# Reshaping a small helical binder on a primase/polymerase domain

The target is the N-terminal domain of a bifunctional DNA primase/polymerase from Streptomycetaceae. The binder is a minibinder of 85 residues.

Target sequence: MLRNALSKLRGSDRRHPSEEPRGGRVQLSLPPSMSATLGCDAVGVPARHGFRLMSHLPRTGCVFADADRWWWIVPAGSDLDLDWPEQVMYARGADVPAVRPKLIHSPDSLTPYTPPIPLFLMVCQVAGVAPTWARSAVPAP

Starting design: MDFFDREFKRFEKLAKKFNLSPADEEFIKNHFSFGKGLKKSLESGLKESNLSEEKKKAFKKEFKDHEKDFVEYMKKKLKEFVEKQ

Folding the sequences together gives this model.
Amino acid sequence: MLRNALSKLRGSDRRHPSEEPRGGRVQLSLPPSMSATLGCDAVGVPARHGFRLMSHLPRTGCVFADADRWWWIVPAGSDLDLDWPEQVMYARGADVPAVRPKLIHSPDSLTPYTPPIPLFLMVCQVAGVAPTWARSAVPAP
Amino acid sequence: MDFFDREFKRFEKLAKKFNLSPADEEFIKNHFSFGKGLKKSLESGLKESNLSEEKKKAFKKEFKDHEKDFVEYMKKKLKEFVEKQ
Repeated sequence: MLRNALSKLRGSDRRHPSEEPRGGRVQLSLPPSMSATLGCDAVGVPARHGFRLMSHLPRTGCVFADADRWWWIVPAGSDLDLDWPEQVMYARGADVPAVRPKLIHSPDSLTPYTPPIPLFLMVCQVAGVAPTWARSAVPAP
Repeated sequence: MDFFDREFKRFEKLAKKFNLSPADEEFIKNHFSFGKGLKKSLESGLKESNLSEEKKKAFKKEFKDHEKDFVEYMKKKLKEFVEKQ
């Protein structure tokens, strides 16, 4: 059903479609030595903030980057109860809209995570917004 | 005295002991000031939130762990500054 039919879009300008990802989504790949026991989500911050965040965060987690955004790896579900600023993108499953993102930092530990609360607070501070907490955007069971 | 004020005093004494450059002293000061601002933001935001006390406690605990990691990061930076002299 979702397969590309031969009459699909990309055939208009090449005989063989490129194997490179389109401007769609890419799943960030952790180093093989890492243990992602808490799942893997990613927080994308505009690249103009990347060095400042990197400078102030203990570098305990993996960070990926492309030209547009830097992506911090966080435990799955780190978007619960946090109102991430509008300019920040939260990517579940670390499935990010990036063009060939590169691993720019790998921690010494075997776990890939940046703690989400310090990251959230720092992102809010560099974005110039007060942190707010979701009041129960998702109904509890 | 809060954690960032106490730890900054310790780092300030070490910076003077090792005669760090004014730029390196400013780096240290700015990072501790930034961290103190984050802690204030956390406490203020949680006070105004409708989060359960269990979640507030968990967020404070995560930030307390961050405080320890931050100090270790600053120790590494201090070592780098001393070694480049």

The starting design meets the target through its second and third helices and the loop between them; the first helix makes no listed contact. On helix 2, the binder's His31 hydrogen-bonds to the target's Ser55 and packs on His56, while Phe34 and Leu38 lie against Met122 and Gln125. Further along, Leu42 and Leu46 reach the target's Trp133, which Ser49 and Leu51 in the loop also touch.

On helix 3, the binder's Lys55 forms a salt bridge with the target's Asp81. Phe59 packs among Asp81, Leu82, Ile117 and Trp133, and Glu62 rests on the stretch from Pro115 to Pro118. Phe63 touches Leu121, His66 and Asp69 touch Pro58, and Tyr73 meets Ser55 and Pro58. The target's face is thus largely greasy, with a few charged and polar spots around it.

Every structure and binding effect described here is computed, not measured, however plausible it looks. Each variant is built from the working design, meaning the best one so far, and replaces it only if predicted to bind better.

## R10K, G35M and K68E

Problem: Three substitutions enter the starting design together: R10K on helix 1, G35M on helix 2 and K68E on helix 3. What do they do to affinity for the target?

Solution: They lower it, by a large predicted margin, and the starting design stays in place. None of the three original residues has a steady contact with the target. Met35 only grazes the target's Met122, and Lys10 and Glu68 touch nothing steadily. Yet the whole pose shifts, and the binder's Asp69 loses Pro58 while Tyr73 loses its hydrogen bond to the backbone of Ser55. The added bulk at position 35 may contribute, but the contacts do not single out a culprit.

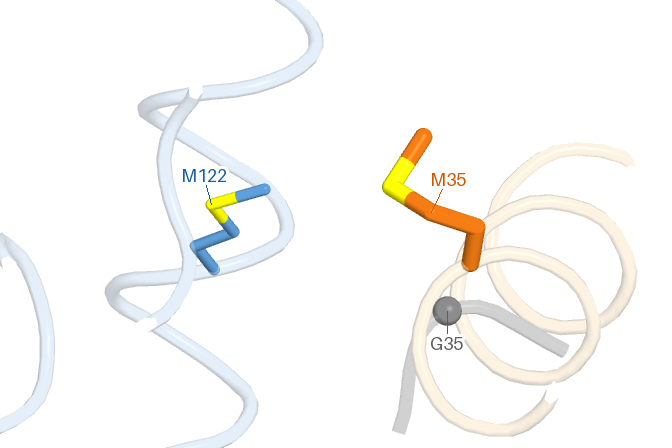
Close-up of G35M beside the target's Met122, with the old side chain gray, the new one orange and the target's residues blue. In every panel, a dashed line is a polar contact in that particular model; the text follows the consensus of the predictions, so the two can differ.

## F34Y, E62Q and Y73F

Problem: This variant carries F34Y on helix 2, with E62Q and Y73F on helix 3. Would it outcompete the starting design for the target?

Solution: Yes, plausibly it would; the predicted gain is plain, and all three substitutions are carried forward. The contacts do not explain why. Tyr34 keeps the target's His56 and Met122 but loses Gln125. Gln62 keeps its hydrogen bond to the backbone of Ile117 and its packing on Pro115, Ile117 and Pro118, but leaves Pro116. Phe73 gives up Tyr73's hydrogen bond to the backbone of Ser55 and still packs on Ser55 and Pro58. The gain belongs to the trio, not to any one member.

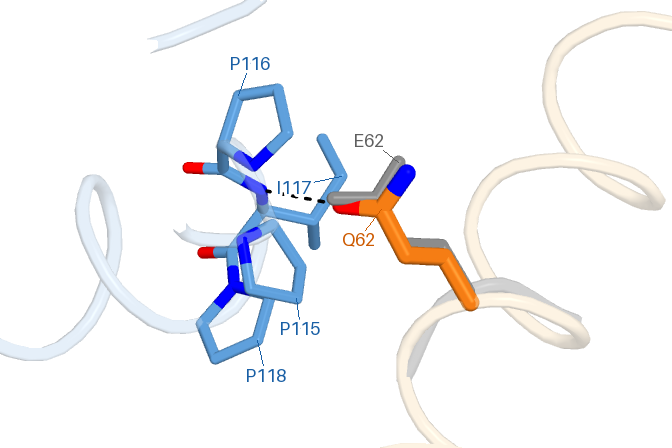
Close-up of E62Q with the target's Pro115, Pro116, Ile117 and Pro118.

## K55S, F63W and D69N

Problem: Three helix 3 residues change in the working design: K55S, F63W and D69N. Do they strengthen or weaken the complex with the target?

Solution: They weaken it greatly, according to the prediction, so none is kept. The model finds no trustworthy pose, which leaves no new contacts to read. What was at stake is clear: the binder's Lys55 pairs with the target's Asp81, Phe63 packs on Leu121, and Asp69 lies against Pro58 and Thr60. Serine has no charge to offer Asp81, which probably hurts, though the other two substitutions could share the blame.

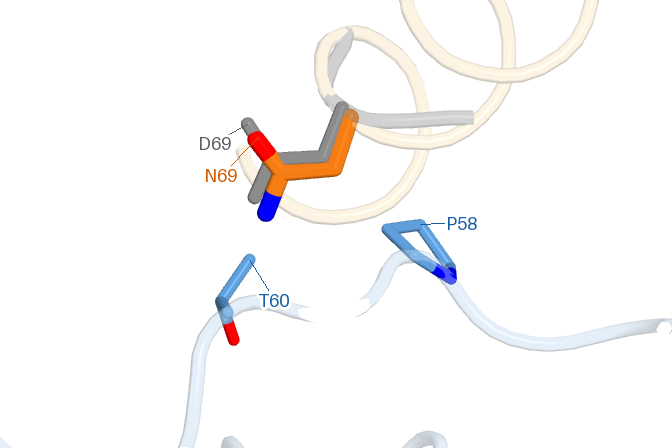
Close-up of D69N, laid onto the earlier design's pose, with the target's Pro58 and Thr60.

## L46A and F73W

Problem: L46A trims a side chain on helix 2, and F73W enlarges one on helix 3. Where does this variant land relative to the working design?

Solution: Far below it, by prediction, and the working design is unchanged. Again no dependable pose emerges. Before the change, the binder's Leu46 packs on the target's Trp133, and Phe73 packs on Ser55 and Pro58. Alanine offers much less greasy surface to Trp133, a likely handicap. Whether the larger tryptophan at 73 also does harm cannot be told from this pair.

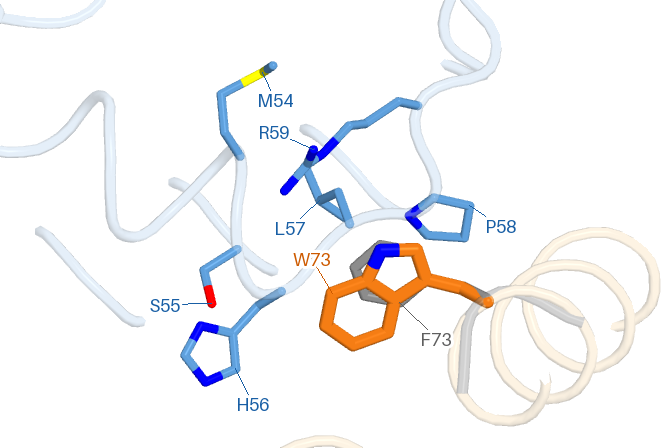
Close-up of F73W, laid onto the earlier design's pose, with the target's Met54, Ser55, His56, Leu57, Pro58 and Arg59.

## Y34Q, L38M and F59E

Problem: Y34Q and L38M alter helix 2, while F59E puts an acid on helix 3. Is this combination an upgrade?

Solution: No, a downgrade, and a large one as modelled; nothing carries forward. The pose becomes unreliable. The binder's Tyr34 had packed on the target's His56 and Met122, Leu38 on Leu121, Met122 and Gln125, and Phe59 on Asp81, Leu82, Ile117 and Trp133. A negative charge at 59 suits neither the greasy residues there nor the negative Asp81, so F59E is a reasonable suspect, though not an isolated one.

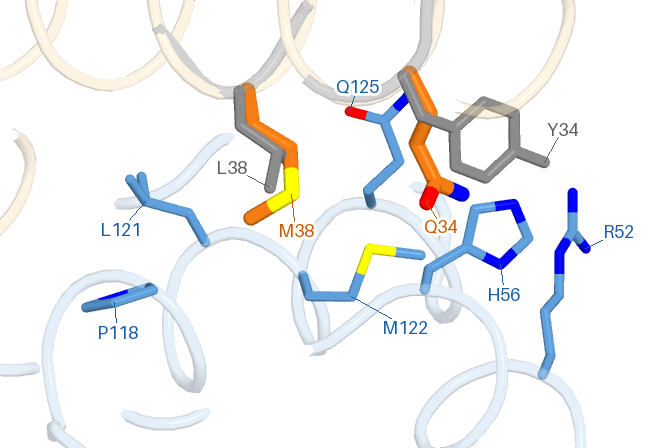
Close-up of L38M and Y34Q, laid onto the earlier design's pose, with the target's Arg52, His56, Pro118, Leu121, Met122 and Gln125.

## H31R and Y34F

Problem: Two helix 2 residues change: H31R brings in a longer, positively charged side chain, and Y34F restores the starting phenylalanine. What does the pair do to affinity for the target?

Solution: It raises it, plainly, in the prediction, and both substitutions join the working design. Arg31 keeps the hydrogen bond to the backbone of the target's Ser55 and the packing on His56, and exchanges the bond to Ser55's side chain for one to His56. Phe34 regains Gln125 alongside His56 and Met122. Elsewhere, the binder's Asp69 gains a salt bridge with the target's Arg59, and Lys77 no longer sits near that like charge. Gly45's backbone hydrogen bond to Trp133 is lost. The better charge pairing around Arg59 may help, but the two substitutions cannot be separated.

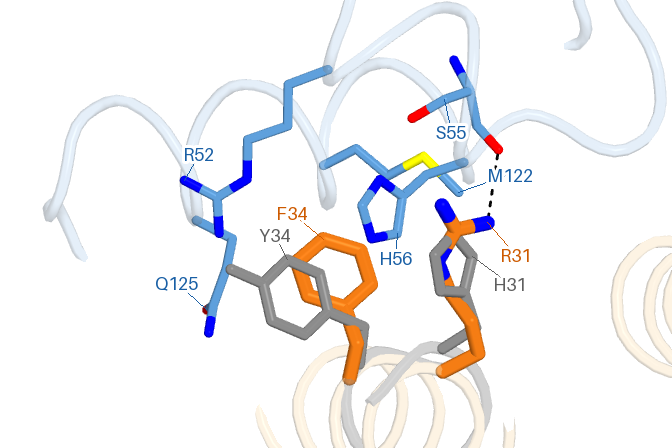
Close-up of Y34F and H31R with the target's Arg52, Ser55, His56, Met122 and Gln125.

## F34K, S52W and F70Y

Problem: F34K sits on helix 2, S52W in the loop and F70Y on helix 3. Would this variant outcompete the working design for the target?

Solution: No, plausibly it would lose, and heavily; the working design stands. No pose can be trusted. The binder's Phe34 had packed on the target's His56, Met122 and Gln125, Phe70 had only brushed Pro58, and Ser52 had no steady contact. Swapping an aromatic ring for a charged lysine beside Met122 is the likeliest source of trouble, but the bulky Trp52 was not tested apart from it.

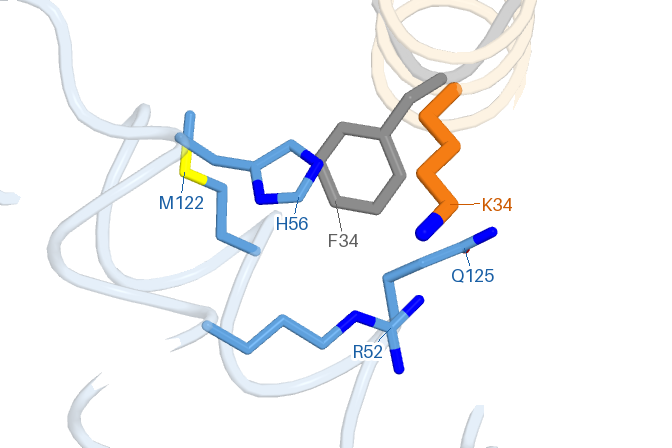
Close-up of F34K, laid onto the earlier design's pose, with the target's Arg52, His56, Met122 and Gln125.

## G37N, Q62E and F73M

Problem: G37N changes helix 2, while Q62E and F73M change helix 3. Does the trio strengthen or weaken the complex with the target?

Solution: It does neither; the predicted binding is about the same, and the working design is kept. Asn37 lightly touches the target's Gln125. Glu62 drops Pro116 but keeps Pro115, Ile117, Pro118 and the hydrogen bond to the backbone of Ile117. Met73 still packs on Pro58, as Phe73 did, and the binder's Arg31 gains a hydrogen bond to Ser55. With most contacts preserved, an even result is unsurprising.

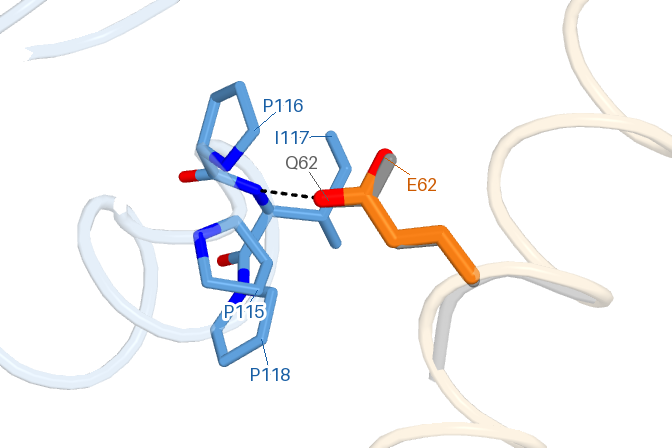
Close-up of Q62E with the target's Pro115, Pro116, Ile117 and Pro118.

## N50G, F59D and Q62E

Problem: N50G falls in the loop, and F59D and Q62E place two acids on helix 3. Where does the variant land relative to the working design?

Solution: Well below it, by prediction, so all three are dropped. The binding pose is no longer reliable. In the working design, the binder's Asn50 merely grazes the target's Arg135, whereas Phe59 packs on Asp81, Leu82, Ile117 and Trp133. Asp59 would set a negative charge near Asp81 and among greasy neighbours, which probably costs most. Q62E has just appeared in an evenly matched variant, but N50G has not been tried without F59D.

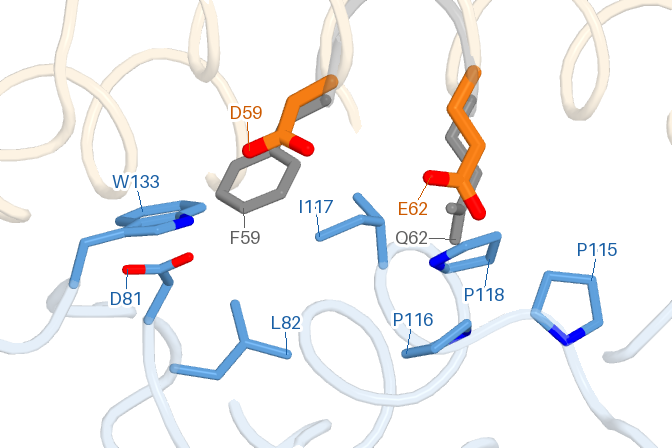
Close-up of Q62E and F59D, laid onto the earlier design's pose, with the target's Asp81, Leu82, Pro115, Pro116, Ile117, Pro118 and Trp133.

## F34L, L38F and F63W

Problem: Three greasy residues are exchanged for other greasy ones: F34L and L38F on helix 2, F63W on helix 3. Is this an upgrade?

Solution: No, a downgrade, predicted to be large, and the working design remains. The binder moves to a different pose, in which all three positions lose their steady target contacts. Gone are Phe34's packing on His56, Met122 and Gln125, Leu38's on Leu121, Met122 and Gln125, and Phe63's on Leu121. The binder's Ser41, Leu42 and Leu51 also lose contacts, with Pro131, Leu121 and Trp133 respectively. Since greasiness is retained, changed size and shape are the likelier problem, but which substitution matters most is unknown.

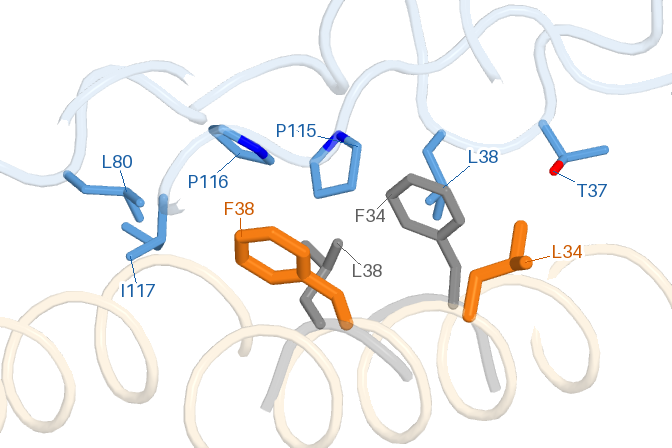
Close-up of L38F and F34L, with the old binder laid onto the new pose, and the target's Thr37, Leu38, Leu80, Pro115, Pro116 and Ile117.

## F34L, E54D and D69V

Problem: F34L returns on helix 2, joined by E54D and D69V on helix 3. What do they do to affinity for the target?

Solution: They lower it, by a large modelled margin, and none is adopted. Leu34 holds on to the target's His56, Met122 and Gln125, and position 54 has no steady contact before or after. The visible loss is at position 69: Val69 still packs on Pro58 but gives up Arg59 and the salt bridge to it. The pose shifts as well. An uncharged valine cannot pair with Arg59, a probable part of the cost, though Leu34 is not cleared.

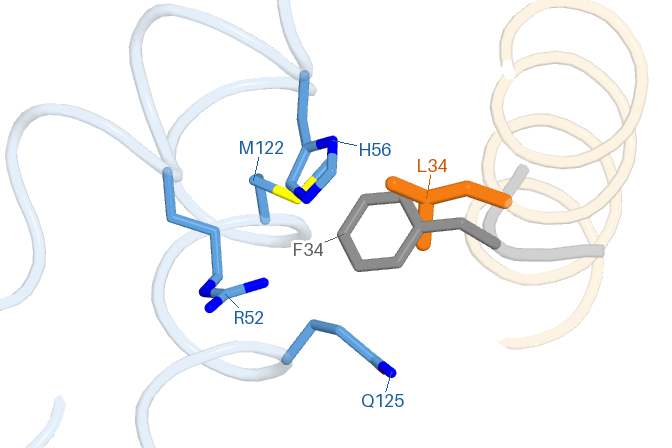
Close-up of F34L with the target's Arg52, His56, Met122 and Gln125.

## S41A, L51M and D69S

Problem: S41A changes helix 2, L51M the loop and D69S helix 3. Would the variant outcompete the working design for the target?

Solution: No, plausibly it would lose by a wide margin, so the working design is untouched. Ala41 has only light contact with the target's Leu121, Pro131 and Trp133, where Ser41 packed on Pro131. Met51 keeps Trp133 but leaves Asp81. Ser69 keeps Pro58 yet loses the salt bridge with Arg59, and the binder's positive Lys77 now sits close to that arginine. A new hydrogen bond from Arg31 to Ser55 does not make up for this. Poorer charge balance around Arg59 is a plausible reason, but not a proven one.

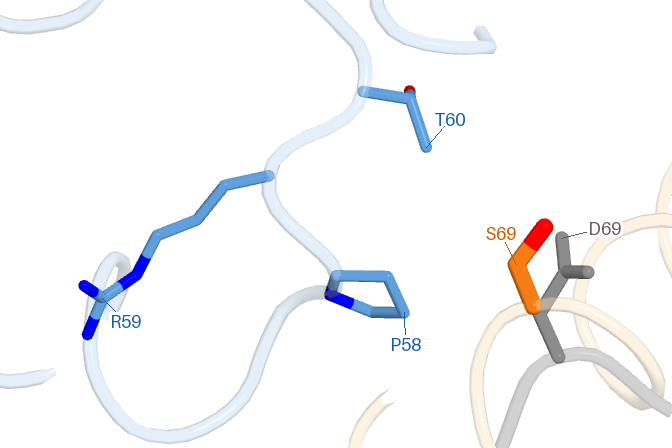
Close-up of D69S with the target's Pro58, Arg59 and Thr60.

## Q62E and F73M

Problem: Q62E and F73M, both on helix 3, are now tried without G37N. Do they strengthen or weaken the complex with the target?

Solution: They do neither, as far as the prediction can tell, and the working design is retained. Glu62 again loses only the target's Pro116, keeping its other packing and the hydrogen bond to the backbone of Ile117. Met73 again packs on Pro58, as a flexible greasy side chain can. The binder's Arg31 loses its hydrogen bond to His56, with no clear predicted penalty.

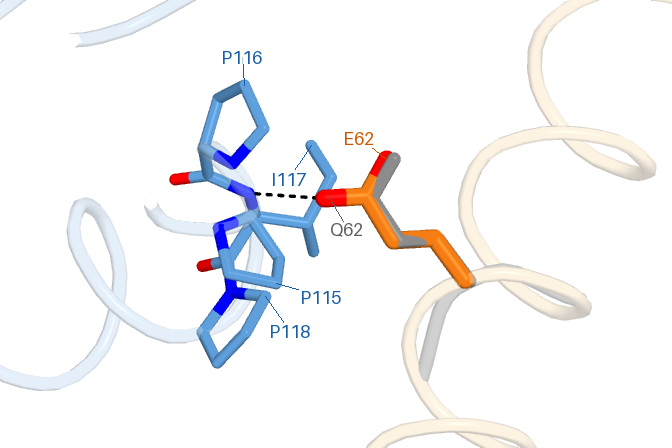
Close-up of Q62E with the target's Pro115, Pro116, Ile117 and Pro118.

## F59D and Q62E

Problem: The two helix 3 acids, F59D and Q62E, return, this time with Asn50 left alone. Where does the variant land relative to the working design?

Solution: Far below it, in the prediction, and neither substitution is kept. As before, no pose holds up, so N50G is not needed for the failure. Phe59's packing on the target's Asp81, Leu82, Ile117 and Trp133 is what the design puts at risk. Because Q62E sits in two evenly matched variants, suspicion falls on the charge at position 59.

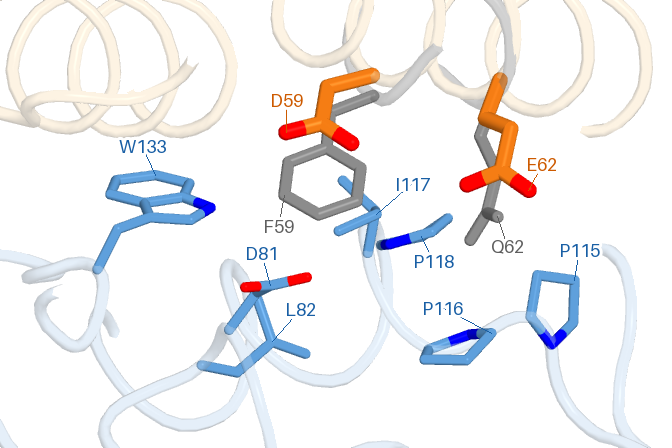
Close-up of Q62E and F59D, laid onto the earlier design's pose, with the target's Asp81, Leu82, Pro115, Pro116, Ile117, Pro118 and Trp133.

## E54K and Q62E

Problem: On helix 3, E54K reverses a charge while Q62E adds one. Is the pair an upgrade?

Solution: No, more of a sidegrade: predicted binding is about equal, and the working design stays. Position 54 has no steady target contact with either residue. Glu62 now packs only on the target's Ile117, losing three prolines and the hydrogen bond to the Ile117 backbone. That so much can go without a predicted cost suggests position 62 contributes modestly, although an offsetting effect from Lys54 is possible.

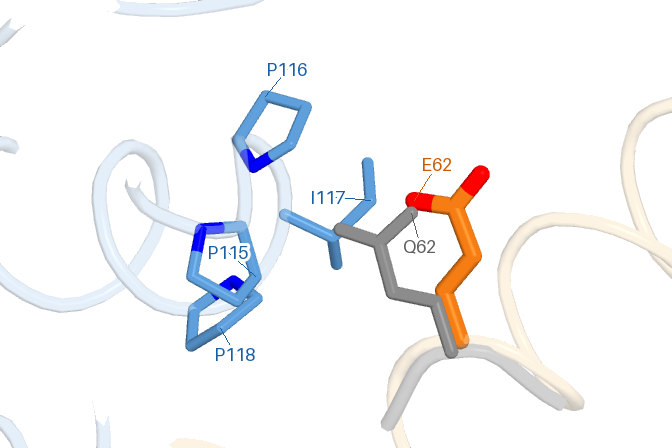
Close-up of Q62E with the target's Pro115, Pro116, Ile117 and Pro118.

## F59D and F73M

Problem: F59D is now paired with F73M, again on helix 3, while Gln62 stays. What does this do to affinity for the target?

Solution: It lowers it, with a large predicted drop, and the working design is kept. The model offers no reliable pose. Phe59 had packed on the target's Asp81, Leu82, Ile117 and Trp133, and Phe73 on Pro58. F73M was tolerated alongside Q62E, so the likely cause is F59D, whose acid replaces a greasy ring next to another acid.

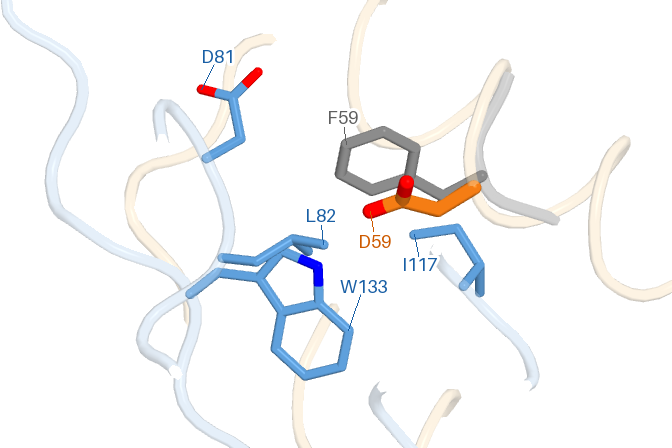
Close-up of F59D, laid onto the earlier design's pose, with the target's Asp81, Leu82, Ile117 and Trp133.

## L46Y, F59W and F70I

Problem: L46Y enlarges a helix 2 side chain, and F59W and F70I reshape helix 3. Would this variant outcompete the working design for the target?

Solution: No, plausibly it would lose, and by a lot; no substitution is carried forward. The pose is again untrustworthy. The binder's Leu46 and Phe59 both pack on the target's Trp133, while Phe70 barely reaches Pro58. Two larger aromatic side chains may simply be too big for the space around Trp133, but the three changes are not separated.

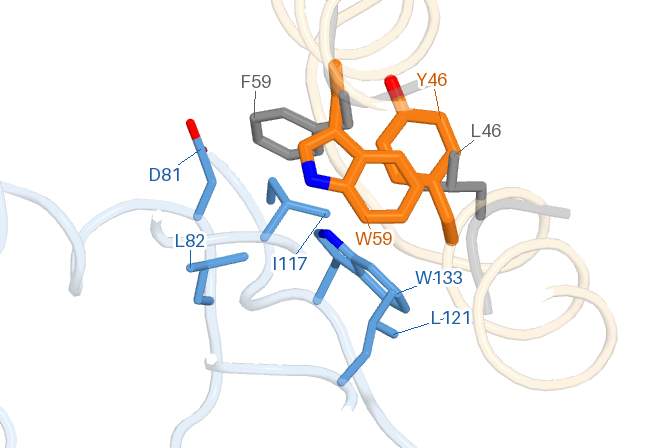
Close-up of F59W and L46Y, laid onto the earlier design's pose, with the target's Asp81, Leu82, Ile117, Leu121 and Trp133.

## R31P, F34M and Q62E

Problem: R31P and F34M alter helix 2, and Q62E alters helix 3. Do they strengthen or weaken the complex with the target?

Solution: They weaken it, with a large computed loss, and the working design holds its place. No pose is dependable. Arg31 had hydrogen-bonded to the Ser55 backbone and to His56 of the target, and Phe34 had packed on His56, Met122 and Gln125. Proline cannot replace arginine's hydrogen bonds and tends to disrupt helices, so R31P is a strong suspect; F34M may add to the harm.

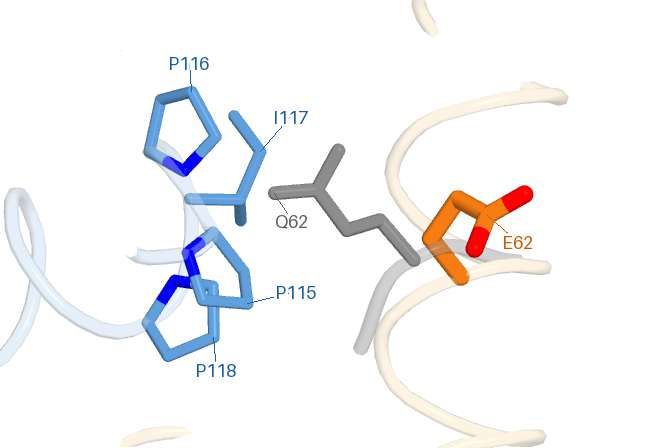
Close-up of Q62E, laid onto the earlier design's pose, with the target's Pro115, Pro116, Ile117 and Pro118.

## G35N and Q62E

Problem: G35N places a polar side chain on helix 2, together with Q62E on helix 3. Where does the variant land relative to the working design?

Solution: On par, by prediction, so the working design is not replaced. Asn35 just touches the target's Met122, where Gly35 had no steady contact. Glu62 is again left with Ile117 alone. Neither the faint new touch nor the thinner packing at 62 shifts the predicted balance noticeably.

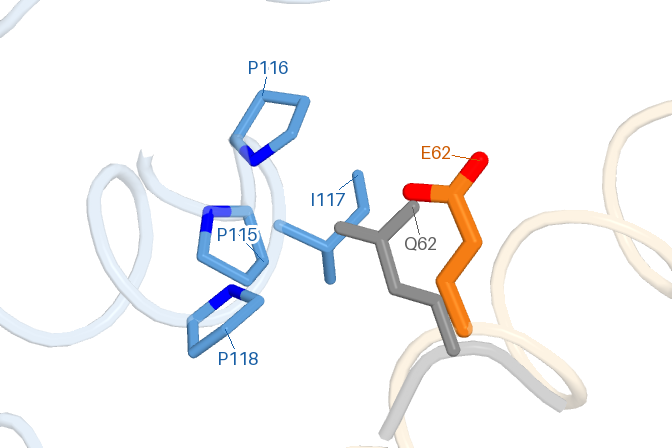
Close-up of Q62E with the target's Pro115, Pro116, Ile117 and Pro118.

## The design that results

The best design overall is the one set by H31R and Y34F on top of the earlier trio. Position 34 is phenylalanine again, so it differs from the starting design by H31R, E62Q and Y73F. It is predicted to bind far better than the start.

Final design: MDFFDREFKRFEKLAKKFNLSPADEEFIKNRFSFGKGLKKSLESGLKESNLSEEKKKAFKKQFKDHEKDFVEFMKKKLKEFVEKQ

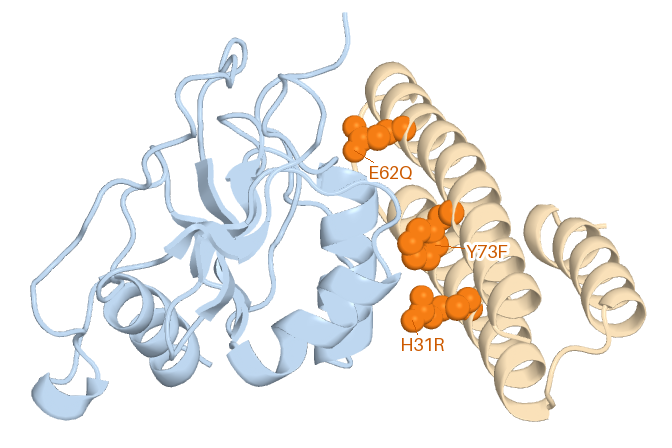
The whole final complex, with the target pale blue, the binder pale orange and the side chains that differ from the start shown as orange spheres.

## What this target wants from a binder

The predictions favor a greasy core flanked by well-placed charges. Position 59 carries the firmest lesson: it needs phenylalanine against the target's Leu82, Ile117 and Trp133. Every variant with aspartate, glutamate or tryptophan there fares far worse, and aspartate does so with three different sets of partners.

Position 34 also favors an aromatic residue beside His56 and Met122. Phenylalanine and tyrosine both occur in improved designs, while leucine, methionine, lysine and glutamine appear only in losing combinations. Leucine at 38 and 46 and phenylalanine at 63 look worth keeping for Leu121, Met122 and Trp133, though their replacements were never tested alone.

Around the core, charge should match charge. Lysine at 55 faces the target's Asp81, and aspartate at 69 faces Arg59; variants that lose either do much worse, always with other changes present. At 31, arginine can hydrogen-bond to Ser55 and His56, and proline is best avoided.

Some positions look forgiving. Glutamine and glutamate at 62 come out about even in several pairings, as do phenylalanine and methionine at 73 over Pro58. Asparagine at 35 or 37 appears tolerated but brings no predicted gain. The predictions favor guarding the greasy core and its charge partners first, and exploring at these quieter sites.